The starting design is a 118-residue nanobody that lies against strands and neighbouring loops of a type VI secretion system Vgr family protein from Ideonella dechloratans, possibly just one domain of it. All structures and binding outcomes here are computer predictions rather than measurements.

Target sequence: MSLPVADLTSLAEATSTSLCTALGAFTWLEETERLITLRTALPALNLVATRLVMREAEGQGFELILDAVSTSAYLQLKTLIGEQMTVGLRQADGTYAPWHGYVTEAAQLGSDGGLARYRLVMAPWLAVLQLRRDSFVFQDKTVPQILDDLFADYPQAQWRWELADASALRTRSLCIQYRESDWAFVQRLLASEGLSWH

Starting nanobody: QVQLQESGGGLVQAGGSLRLSCAASGTLRNVLFMGWYRQAPGKEREFVATINWQGIPNYADSVKGRFTISRDNAKNTVYLQMNSLKPEDTAVYYCAVWRDLGDILSYWGQGTQVTVSS

Structure prediction before any mutation:
């Protein structure tokens, strides 16, 4: 089943009225309720979500692009990069469906009319691997052992190996990460063993 | 349409207090922020304080600790309690509301004069 977020890309292009049938309450929201809710690592952040686009990213799961506004042009959103973020979407039955992930990008898009506009990008923990570049040498390890060691540096990490025959994996006497992102390193190692993400 | 009505301005001595009120006509939906801006003669309009739909305020540095914004959700009214007023606070104070109706729309009041004498 595809992620329902292809529908959210459609929602970004549709009127707010067409959203209400799918989400159940937009035209009847009280002033203290909104369709999109946002929780970040900064408590009491004066930041209000206005638009959401979510797309399926092959090999990475989902990517959520959140547009938001604040009356402050000086929010320190860079401190959110790598931190957890939760986006709630109000559903047709009035409950909120949570989407959890980690901030991979944060930017100010400009100001007008007394509001500053911001964009946050959230993705599953896996995408956090794109934020660190490193050089490191691994000796006498299989690819899963190398990646277990790499992922151990990430408190966000959640992974599980589903291997048809783990005993068939070769031990590498030398494996070098050289001035590349952890993501690029992981991808090329998985490809070298015919493994992929799910 | 939304119409905003400010009240509570006036003349006050330095160190004094005033409370501004802004009532919005009708029932507001999809409010992002409500708040206050001010404009002194010959200067650009500047941010004073806003409060978002969750009740989280934001203040300009020049008023932080002296001014308090609050709102009454049932009455669609925002308040600005101004304490320890200084002559530099003299300005016309404008109420503002932003709504998200697919586009972000701003609504502004007519303004109320605040004059702080030394």
């Amino acid at each position: 089943m595809s992620l329902p977020v292809a529908d959210l890309t459609s929602l970004a292009e549709a009127t707010s009225t067409s959203l209400c049938t799918a989400l159940g309450a937009f035209t009847w929201l009280e002033e203290t309720e909104r369709l999109i809710t946002l929780r970040t690592a900064l408590p009491a952040l004066n930041l209000v979500a206005t638009r959401l686009v979510m797309r399926e990213a092959e090999g990475q799961g989902f990517e959520l692009i959140l547009d938001a506004v604040s009356t402050s042009a000086y929010l320190q959103l860079k401190t959110l990069i790598g931190e957890q973020m939760t986006v709630g979407l109000r559903q047709a039955d009035g409950t909120y469906a949570p989407w959890h992930g980690y901030v991979t990008e944060a930017a100010q898009l400009g100001s007008d009319g007394g509001l500053a506009r911001y964009r946050l990008v959230m993705a599953p923990w896996l995408a956090v691997l794109q934020l660190r570049r490193d050089s490191f040498v691994f000796q006498d390890k299989t690819v899963p052992q190398i990646l277990d060691d790499l992922f151990a540096d990430y408190p966000q990490a959640q992974w599980r190996w589903e291997l048809a025959d783990a005993s068939a994996l070769r031990t590498r006497s030398l494996c070098i990460q050289y001035r590349e992102s952890d993501w690029a390193f992981v991808q090329r190692l998985l490809a070298s063993e015919g493994l992929s993400w799910h | 349409q939304v119409q905003l009505q400010e009240s509570g301005g006036g003349l006050v001595q330095a160190g004094g207090s005033l409370r501004l009120s802004c009532a919005a006509s009708g029932t507001l939906r999809n409010v992002l922020f409500m708040g206050w801006y001010r404009q002194a003669p010959g200067k650009e309009r500047e941010f004073v304080a806003t409060i978002n739909w969750q009740g989280i305020p934001n203040y300009a540095d020049s008023v932080k600790g002296r001014f308090t914004i609050s709102r009454d959700n049932a009455k669609n009214t925002v308040y600005l309690q101004m304490n320890s007023l200084k002559p530099e606070d003299t300005a016309v104070y404008y109420c503002a509301v932003w709504r998200d109706l697919g586009d972000i729309l701003s609504y502004w009041g007519q303004g109320t004069q605040v004059t702080v004498s030394s």

Numbering runs sequentially along each chain rather than following an antibody scheme. In the nanobody's CDR1, L32 rests on target V48 and T50, while F33 covers target V48, V69, S70, T71 and L115. In CDR2, W53 spans target T32, E33, R34, T37 and V48, I56 meets the target's A44 to N46 loop, and binder T50 and N58 hydrogen bond to target T71. In CDR3, W98 and I104 lean on target L115, and D100 forms a salt bridge with target R34.

Each variant makes substitutions in the running best, initially this design, and is compared with it.

## Variant 1: positions 30 and 32

Is N30S + L32F, in CDR1, an upgrade?

Result: No, a large predicted downgrade.

Binder N30 only grazes target L29 and R34, while L32 sits against target V48 and T50. The variant cannot be placed reliably on the target. Phenylalanine may be too bulky for the leucine's spot, but the serine could also be responsible.

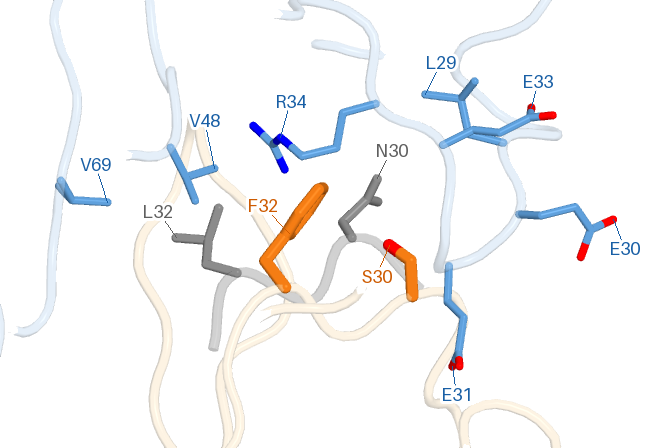
N30S + L32F laid onto the earlier pose near target L29, R34 and V48, with old side chains gray, new ones orange and target residues blue. Here and below, any dashes link polar atoms that lie close in one sampled model; the text goes by what most predictions agree on, which may be fewer bonds.

## Variant 2: positions 58 and 100

Say we engineer N58S + D100N into CDR2 and CDR3. Gain, loss, or no real change in binding?

Result: No real change is predicted.

Binder position 58 trades hydrogen bonding with target T71 for contact with target N46. Neutral N100 gives up the salt bridge to target R34 but hydrogen bonds to the backbone of target E31. The new contacts may offset the old, and the starting design stays the running best.

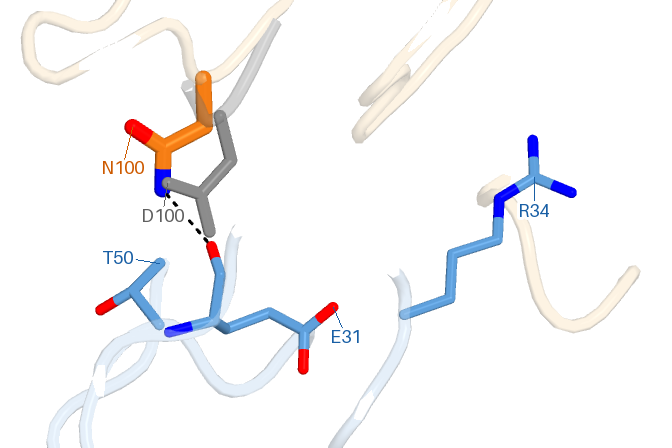
D100N beside target E31, R34 and T50.

## Variant 3: positions 57 and 58

How would P57I + N58D, in CDR2, change the interaction with the target?

Result: It is predicted to strengthen it.

The contacts don't explain this. Binder P57 brushes target N46, whereas I57 has no lasting contact. D58 loses the asparagine's hydrogen bonding to target T71 and only skims target N46 and S72, and binder W53 leaves target E33. Neither substitution can be credited alone, and both enter the running best.

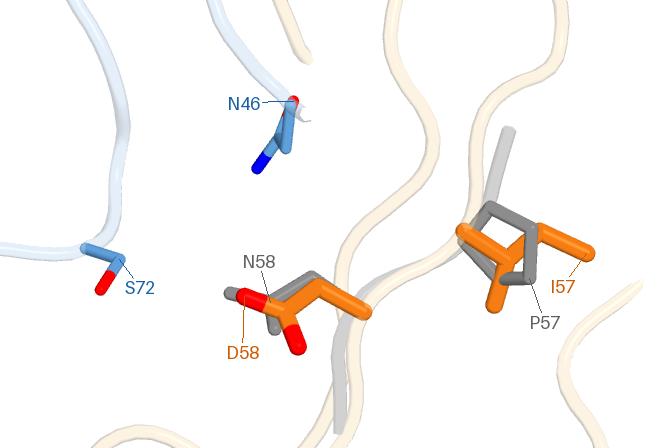
P57I + N58D near target N46 and S72, with the old binder laid onto the new pose.

## Variant 4: position 53

Is W53Y, in CDR2, an upgrade?

Result: Yes, a predicted upgrade.

The tyrosine keeps target R34 and V48, exchanges target T32 and T37 for L29 and E31, and hydrogen bonds to E31. It plausibly suits this mixed surface by offering a ring to the nonpolar atoms and a hydroxyl to the glutamate. The pose shifts too: framework Y37 hydrogen bonds to the backbone of target G114, while binder N52 leaves target V48. Y53 is carried forward.

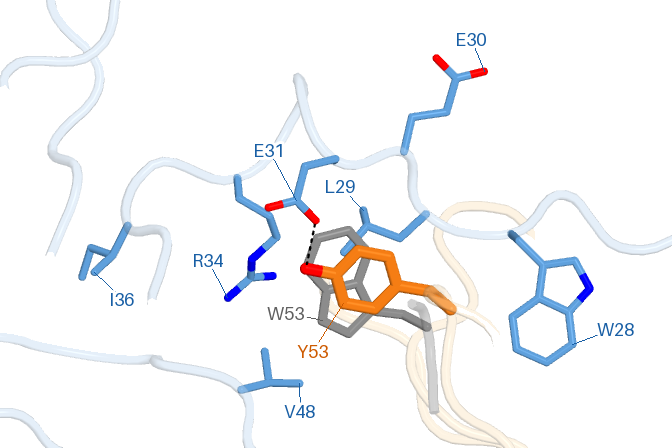
W53Y among target L29, E31, R34 and V48.

## Variant 5: positions 32 and 50

Say we introduce L32M + T50D into CDR1 and CDR2. Gain, loss, or no real change?

Result: A large predicted loss.

In the running best, binder L32 touches target V48 and binder T50 hydrogen bonds to target T71. The variant has no dependable pose. Burying an aspartate's charge could be costly, as could swapping a branched leucine for a flexible methionine, but their effects can't be separated.

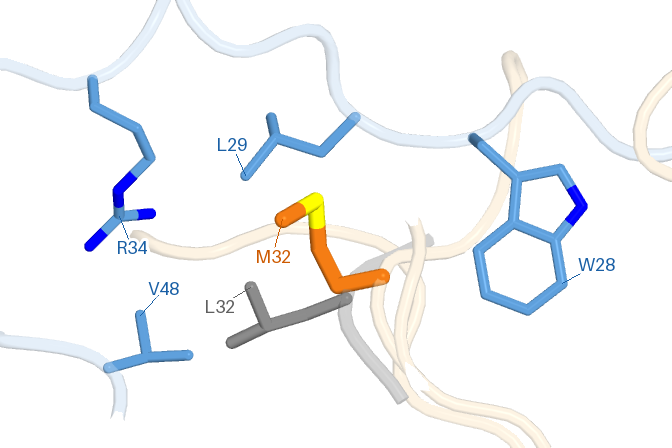
L32M laid onto the earlier pose near target W28, L29, R34 and V48.

## Variant 6: positions 53 and 58

What would Y53W + D58N, restoring two original CDR2 residues, do to the interaction?

Result: It would greatly weaken it, according to the prediction.

Binder W53 retains target R34 and V48 but loses L29 and the hydrogen bond to E31. D58, which now hydrogen bonds to target N46 in the running best, becomes an asparagine that merely touches it. The pose moves, and binder F47 meets target T71 as W98 leaves it. Both lost hydrogen bonds may contribute.

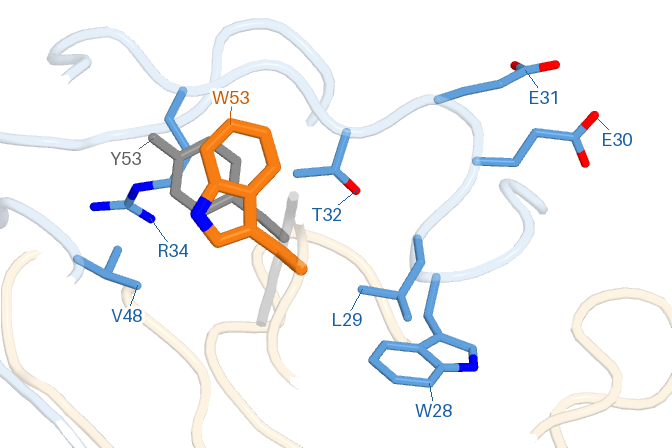
Y53W near target L29, E31, R34 and V48.

## Variant 7: positions 53 and 56

Is Y53F + I56E, in CDR2, an upgrade?

Result: No, a steep downgrade in predicted binding.

Lacking the hydroxyl, binder F53 holds target R34 and V48 but loses L29 and E31. Where I56 nestles against target A44, L45 and N46, the glutamate only brushes N46 and L47, perhaps because a charge suits this partly nonpolar loop poorly. New contacts from binder F33 and T50 to target N46 don't make up the difference.

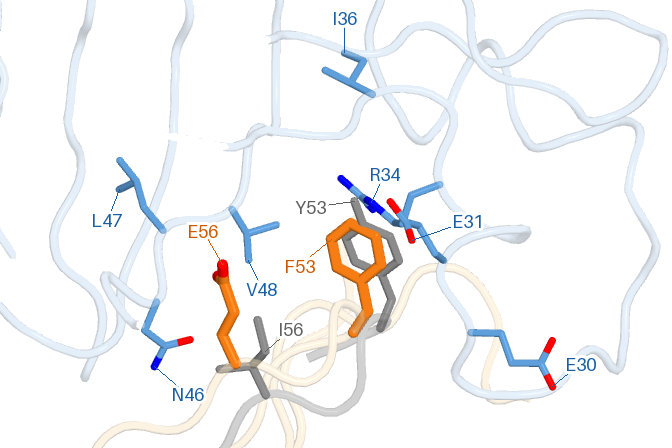
Y53F + I56E near target E31, R34, N46, L47 and V48.

## Variant 8: position 98

Suppose we put W98S into CDR3. Gain, loss, or no real change?

Result: A predicted loss.

Binder W98 covers target T71, G114 and L115, while the small serine hardly reaches L115. Binder I104 also loses target V69. Framework F47, N73 and N76 pick up target T71, W28 and F26 respectively, apparently too little to replace the ring's packing. The running best keeps W98.

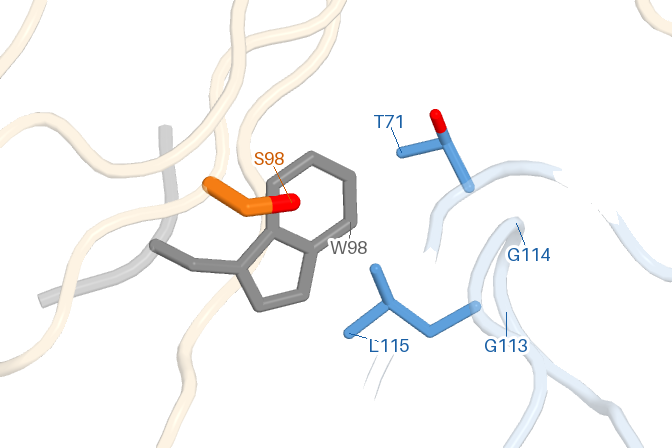
W98S beside target T71, G114 and L115.

## Variant 9: positions 33 and 53

How would F33S + Y53D, in CDR1 and CDR2, change the interaction?

Result: It is expected to weaken it severely.

No convincing pose emerges. Serine is probably too small to replace binder F33 across target V48, V69 and L115, and aspartate removes the ring at 53 while bringing negative charge toward target E31. Either could be enough.

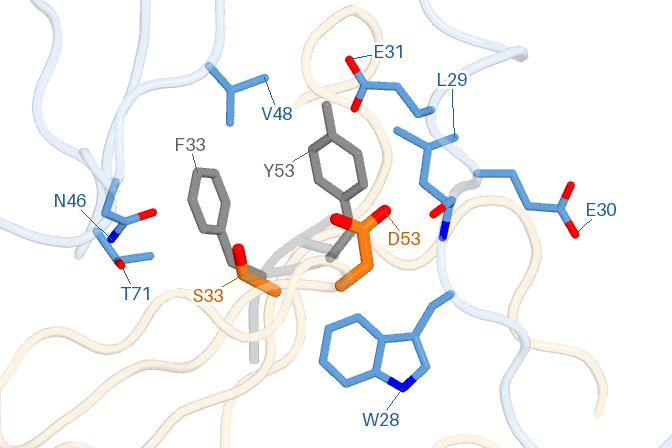
F33S + Y53D laid onto the earlier pose near target L29, E31, V48 and T71.

## Variant 10: positions 98 and 99

Is W98S + R99A, in CDR3, an upgrade?

Result: Yes, it is predicted to be an upgrade.

Binder S98 again gives up the tryptophan's packing and just grazes target L115, and I104 again loses target V69. Neither R99 nor A99 touches the target consistently. Elsewhere, binder V2, L32 and F47 gain target F26, L29 and T71 respectively.

Since W98S alone is unfavorable, R99A makes the difference in this pairing. Removing a long, charged side chain may let the loop settle differently, though the contacts don't establish that. Both substitutions join the running best.

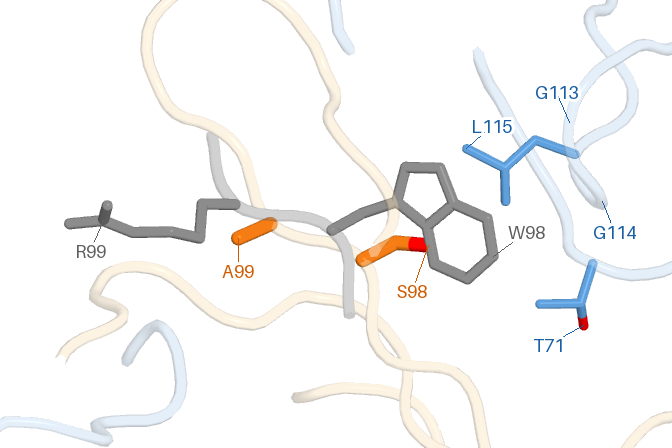
W98S + R99A near target T71, G114 and L115.

## Variant 11: position 53

Say we make Y53W alone in CDR2. Gain, loss, or no real change?

Result: A loss in modelled binding.

Binder Y53 now reaches target W28 as well. Tryptophan keeps target L29, R34 and V48 but misses W28 and E31, and neighbouring binder Q54 loses its own hydrogen bond to E31. A large ring alone seems unable to match tyrosine's fit.

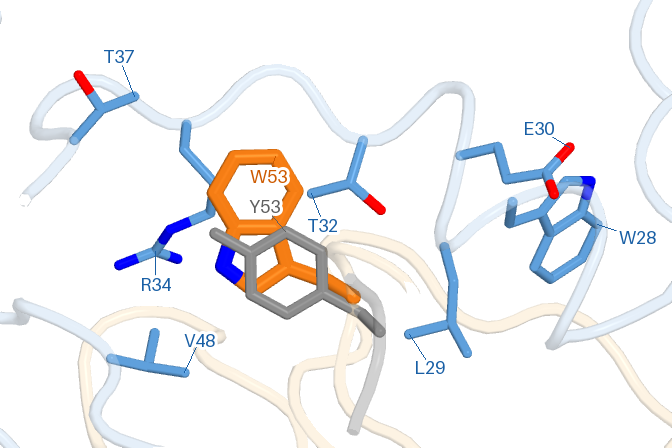
Y53W among target W28, L29, R34 and V48.

## Variant 12: positions 26 and 53

How would G26Y + Y53N, in CDR1 and CDR2, affect the interaction?

Result: It is predicted to weaken it greatly.

Binder G26 skims target A25 and F26, but the tyrosine finds no steady partner. N53 keeps only target R34, adding a backbone hydrogen bond. The pose shifts, pulling binder V2 and A24 off target F26 and breaking the backbone bond between binder L28 and target A25. New contacts with target S16 and W28 don't compensate.

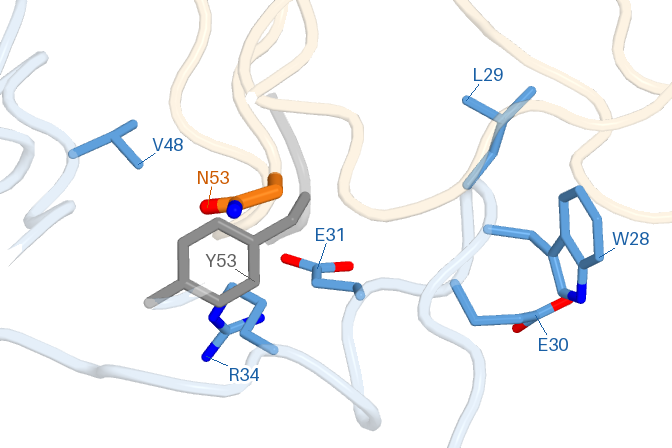
Y53N near target W28, L29, E31 and R34.

## Variant 13: position 104

Is I104K, in CDR3, an upgrade?

Result: No, a major predicted downgrade.

Binder I104 lies against target T50 and L115, whereas lysine makes no stable contact. Its charge probably suits this spot poorly, especially with target R117 in the vicinity. Binder L105 moves onto target L115 and R117, but F33 loses target V69 and S70, and I56 loses target A44.

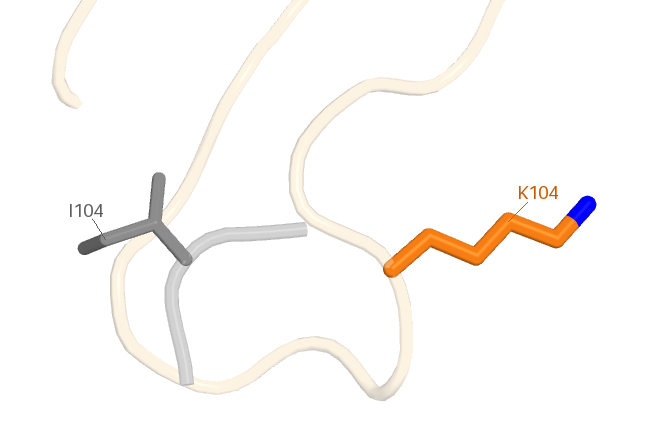
I104K with the old binder laid onto the new pose and no target residue close enough to draw.

## Variant 14: positions 28 and 98

Say we build L28Y + S98D into CDR1 and CDR3. Gain, loss, or no real change?

Result: A heavy predicted loss.

Binder L28 touches target F26 and pairs backbone to backbone with target A25 and T27, while S98 lightly contacts target L115. The variant has no trustworthy pose. A bulkier residue might disturb the pairing, or aspartate might sit badly beside the leucine.

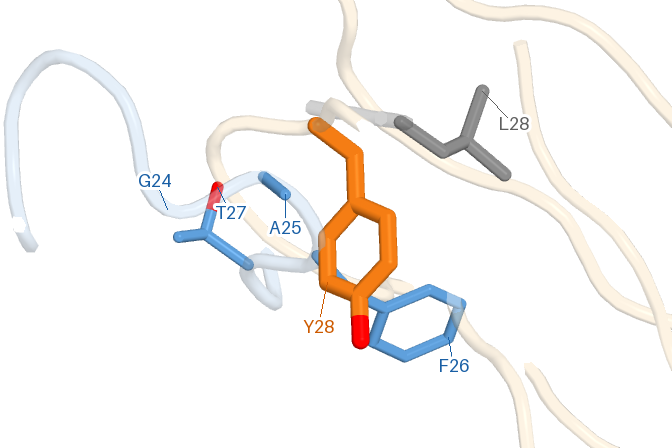
L28Y laid onto the earlier pose beside target A25, F26 and T27.

## Variant 15: position 33

How would F33W, in CDR1, change the interaction?

Result: It would sharply weaken it, the prediction says.

Binder F33 fits against target V48, V69, S70, T71 and L115. With tryptophan, no clear binding pose is found. This single substitution preserves aromatic character, which suggests that the site is selective about ring size and shape.

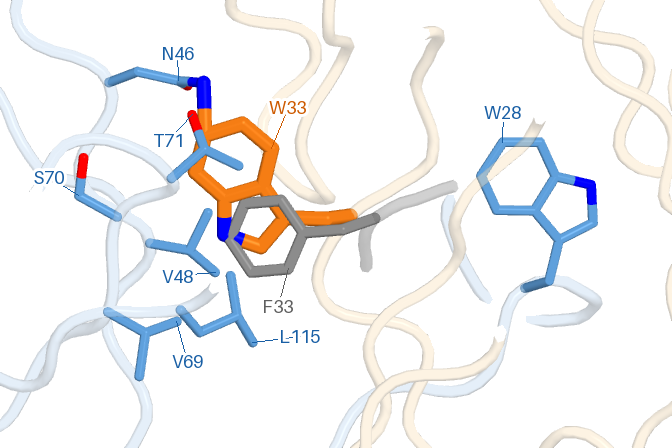
F33W near target V48, V69, S70, T71 and L115.

## Variant 16: positions 53 and 100

Is Y53W + D100L, in CDR2 and CDR3, an upgrade?

Result: No, a large computed downgrade.

Binder W53 touches target L29, E31 and V48 but loses W28, R34 and the hydrogen bond to E31. L100 exchanges the salt bridge to target R34 for contact with target T50, and binder F33 slips off target V48. The drop exceeds that for Y53W alone, suggesting that position 100 prefers a polar side chain.

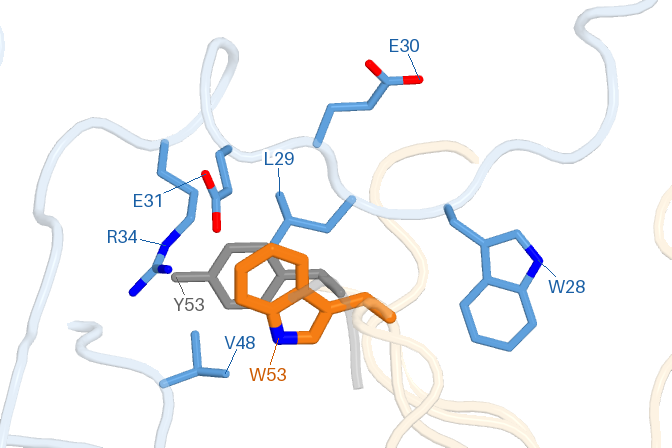
Y53W beside target W28, L29, E31, R34 and V48.

## Variant 17: position 53

Suppose we make Y53N alone in CDR2. Gain, loss, or no real change?

Result: A large loss is predicted.

Binder N53 contacts target R34 and V48, with a backbone hydrogen bond to R34, but loses W28, L29 and E31. The pose shifts, and binder L28 loses its backbone pairing with target A25 and T27, despite new contacts from N52 and Q54. Asparagine is polar but seems too small to span this site.

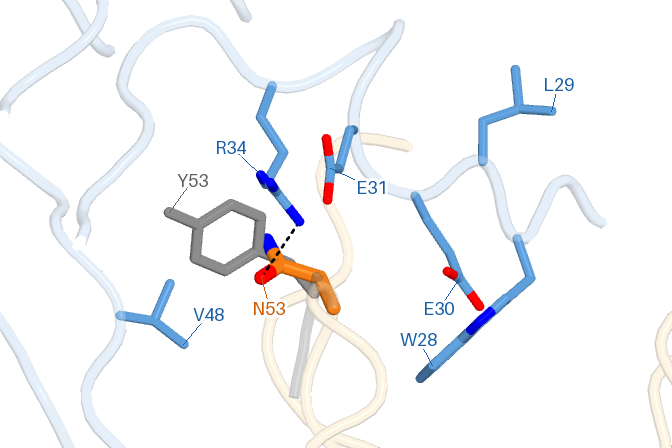
Y53N among target W28, L29, E31, R34 and V48.

## The overall best design

Variant 10 is the best design, carrying W53Y + P57I + N58D + W98S + R99A. Its predicted binding is far better than the starting design's, although confidence in the modelled interface is only moderate.

Final nanobody: QVQLQESGGGLVQAGGSLRLSCAASGTLRNVLFMGWYRQAPGKEREFVATINYQGIIDYADSVKGRFTISRDNAKNTVYLQMNSLKPEDTAVYYCAVSADLGDILSYWGQGTQVTVSS

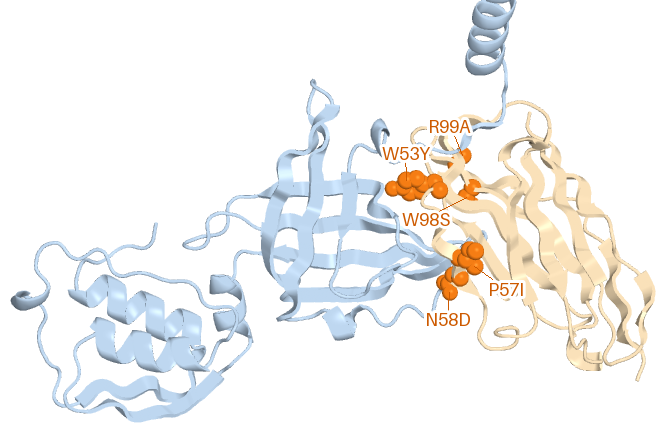
The whole final complex, with the target pale blue, the binder pale orange and side chains that differ from the start as orange spheres.

## What this target wants

The predictions favor a nonpolar center: phenylalanine at binder position 33, against target V48, V69 and L115, and a hydrophobic residue such as isoleucine at 104, against target T50 and L115. At binder position 53 they favor tyrosine, which combines packing around target W28, L29, R34 and V48 with a hydrogen bond to E31.

The favored design also pairs its CDR1 backbone with target A25, T27 and L29. It keeps binder L28, L32, T50 and I56, although these are only varied alongside other positions. Binder D58 hydrogen bonds to target N46, and D100 pairs with target R34, though asparagine at 100 is tolerated in one combination. Serine at binder position 98 is favored only alongside alanine at 99.

The clearest things to avoid in the binder, by these predictions, are tryptophan at 33, lysine at 104, and tryptophan or asparagine in place of Y53.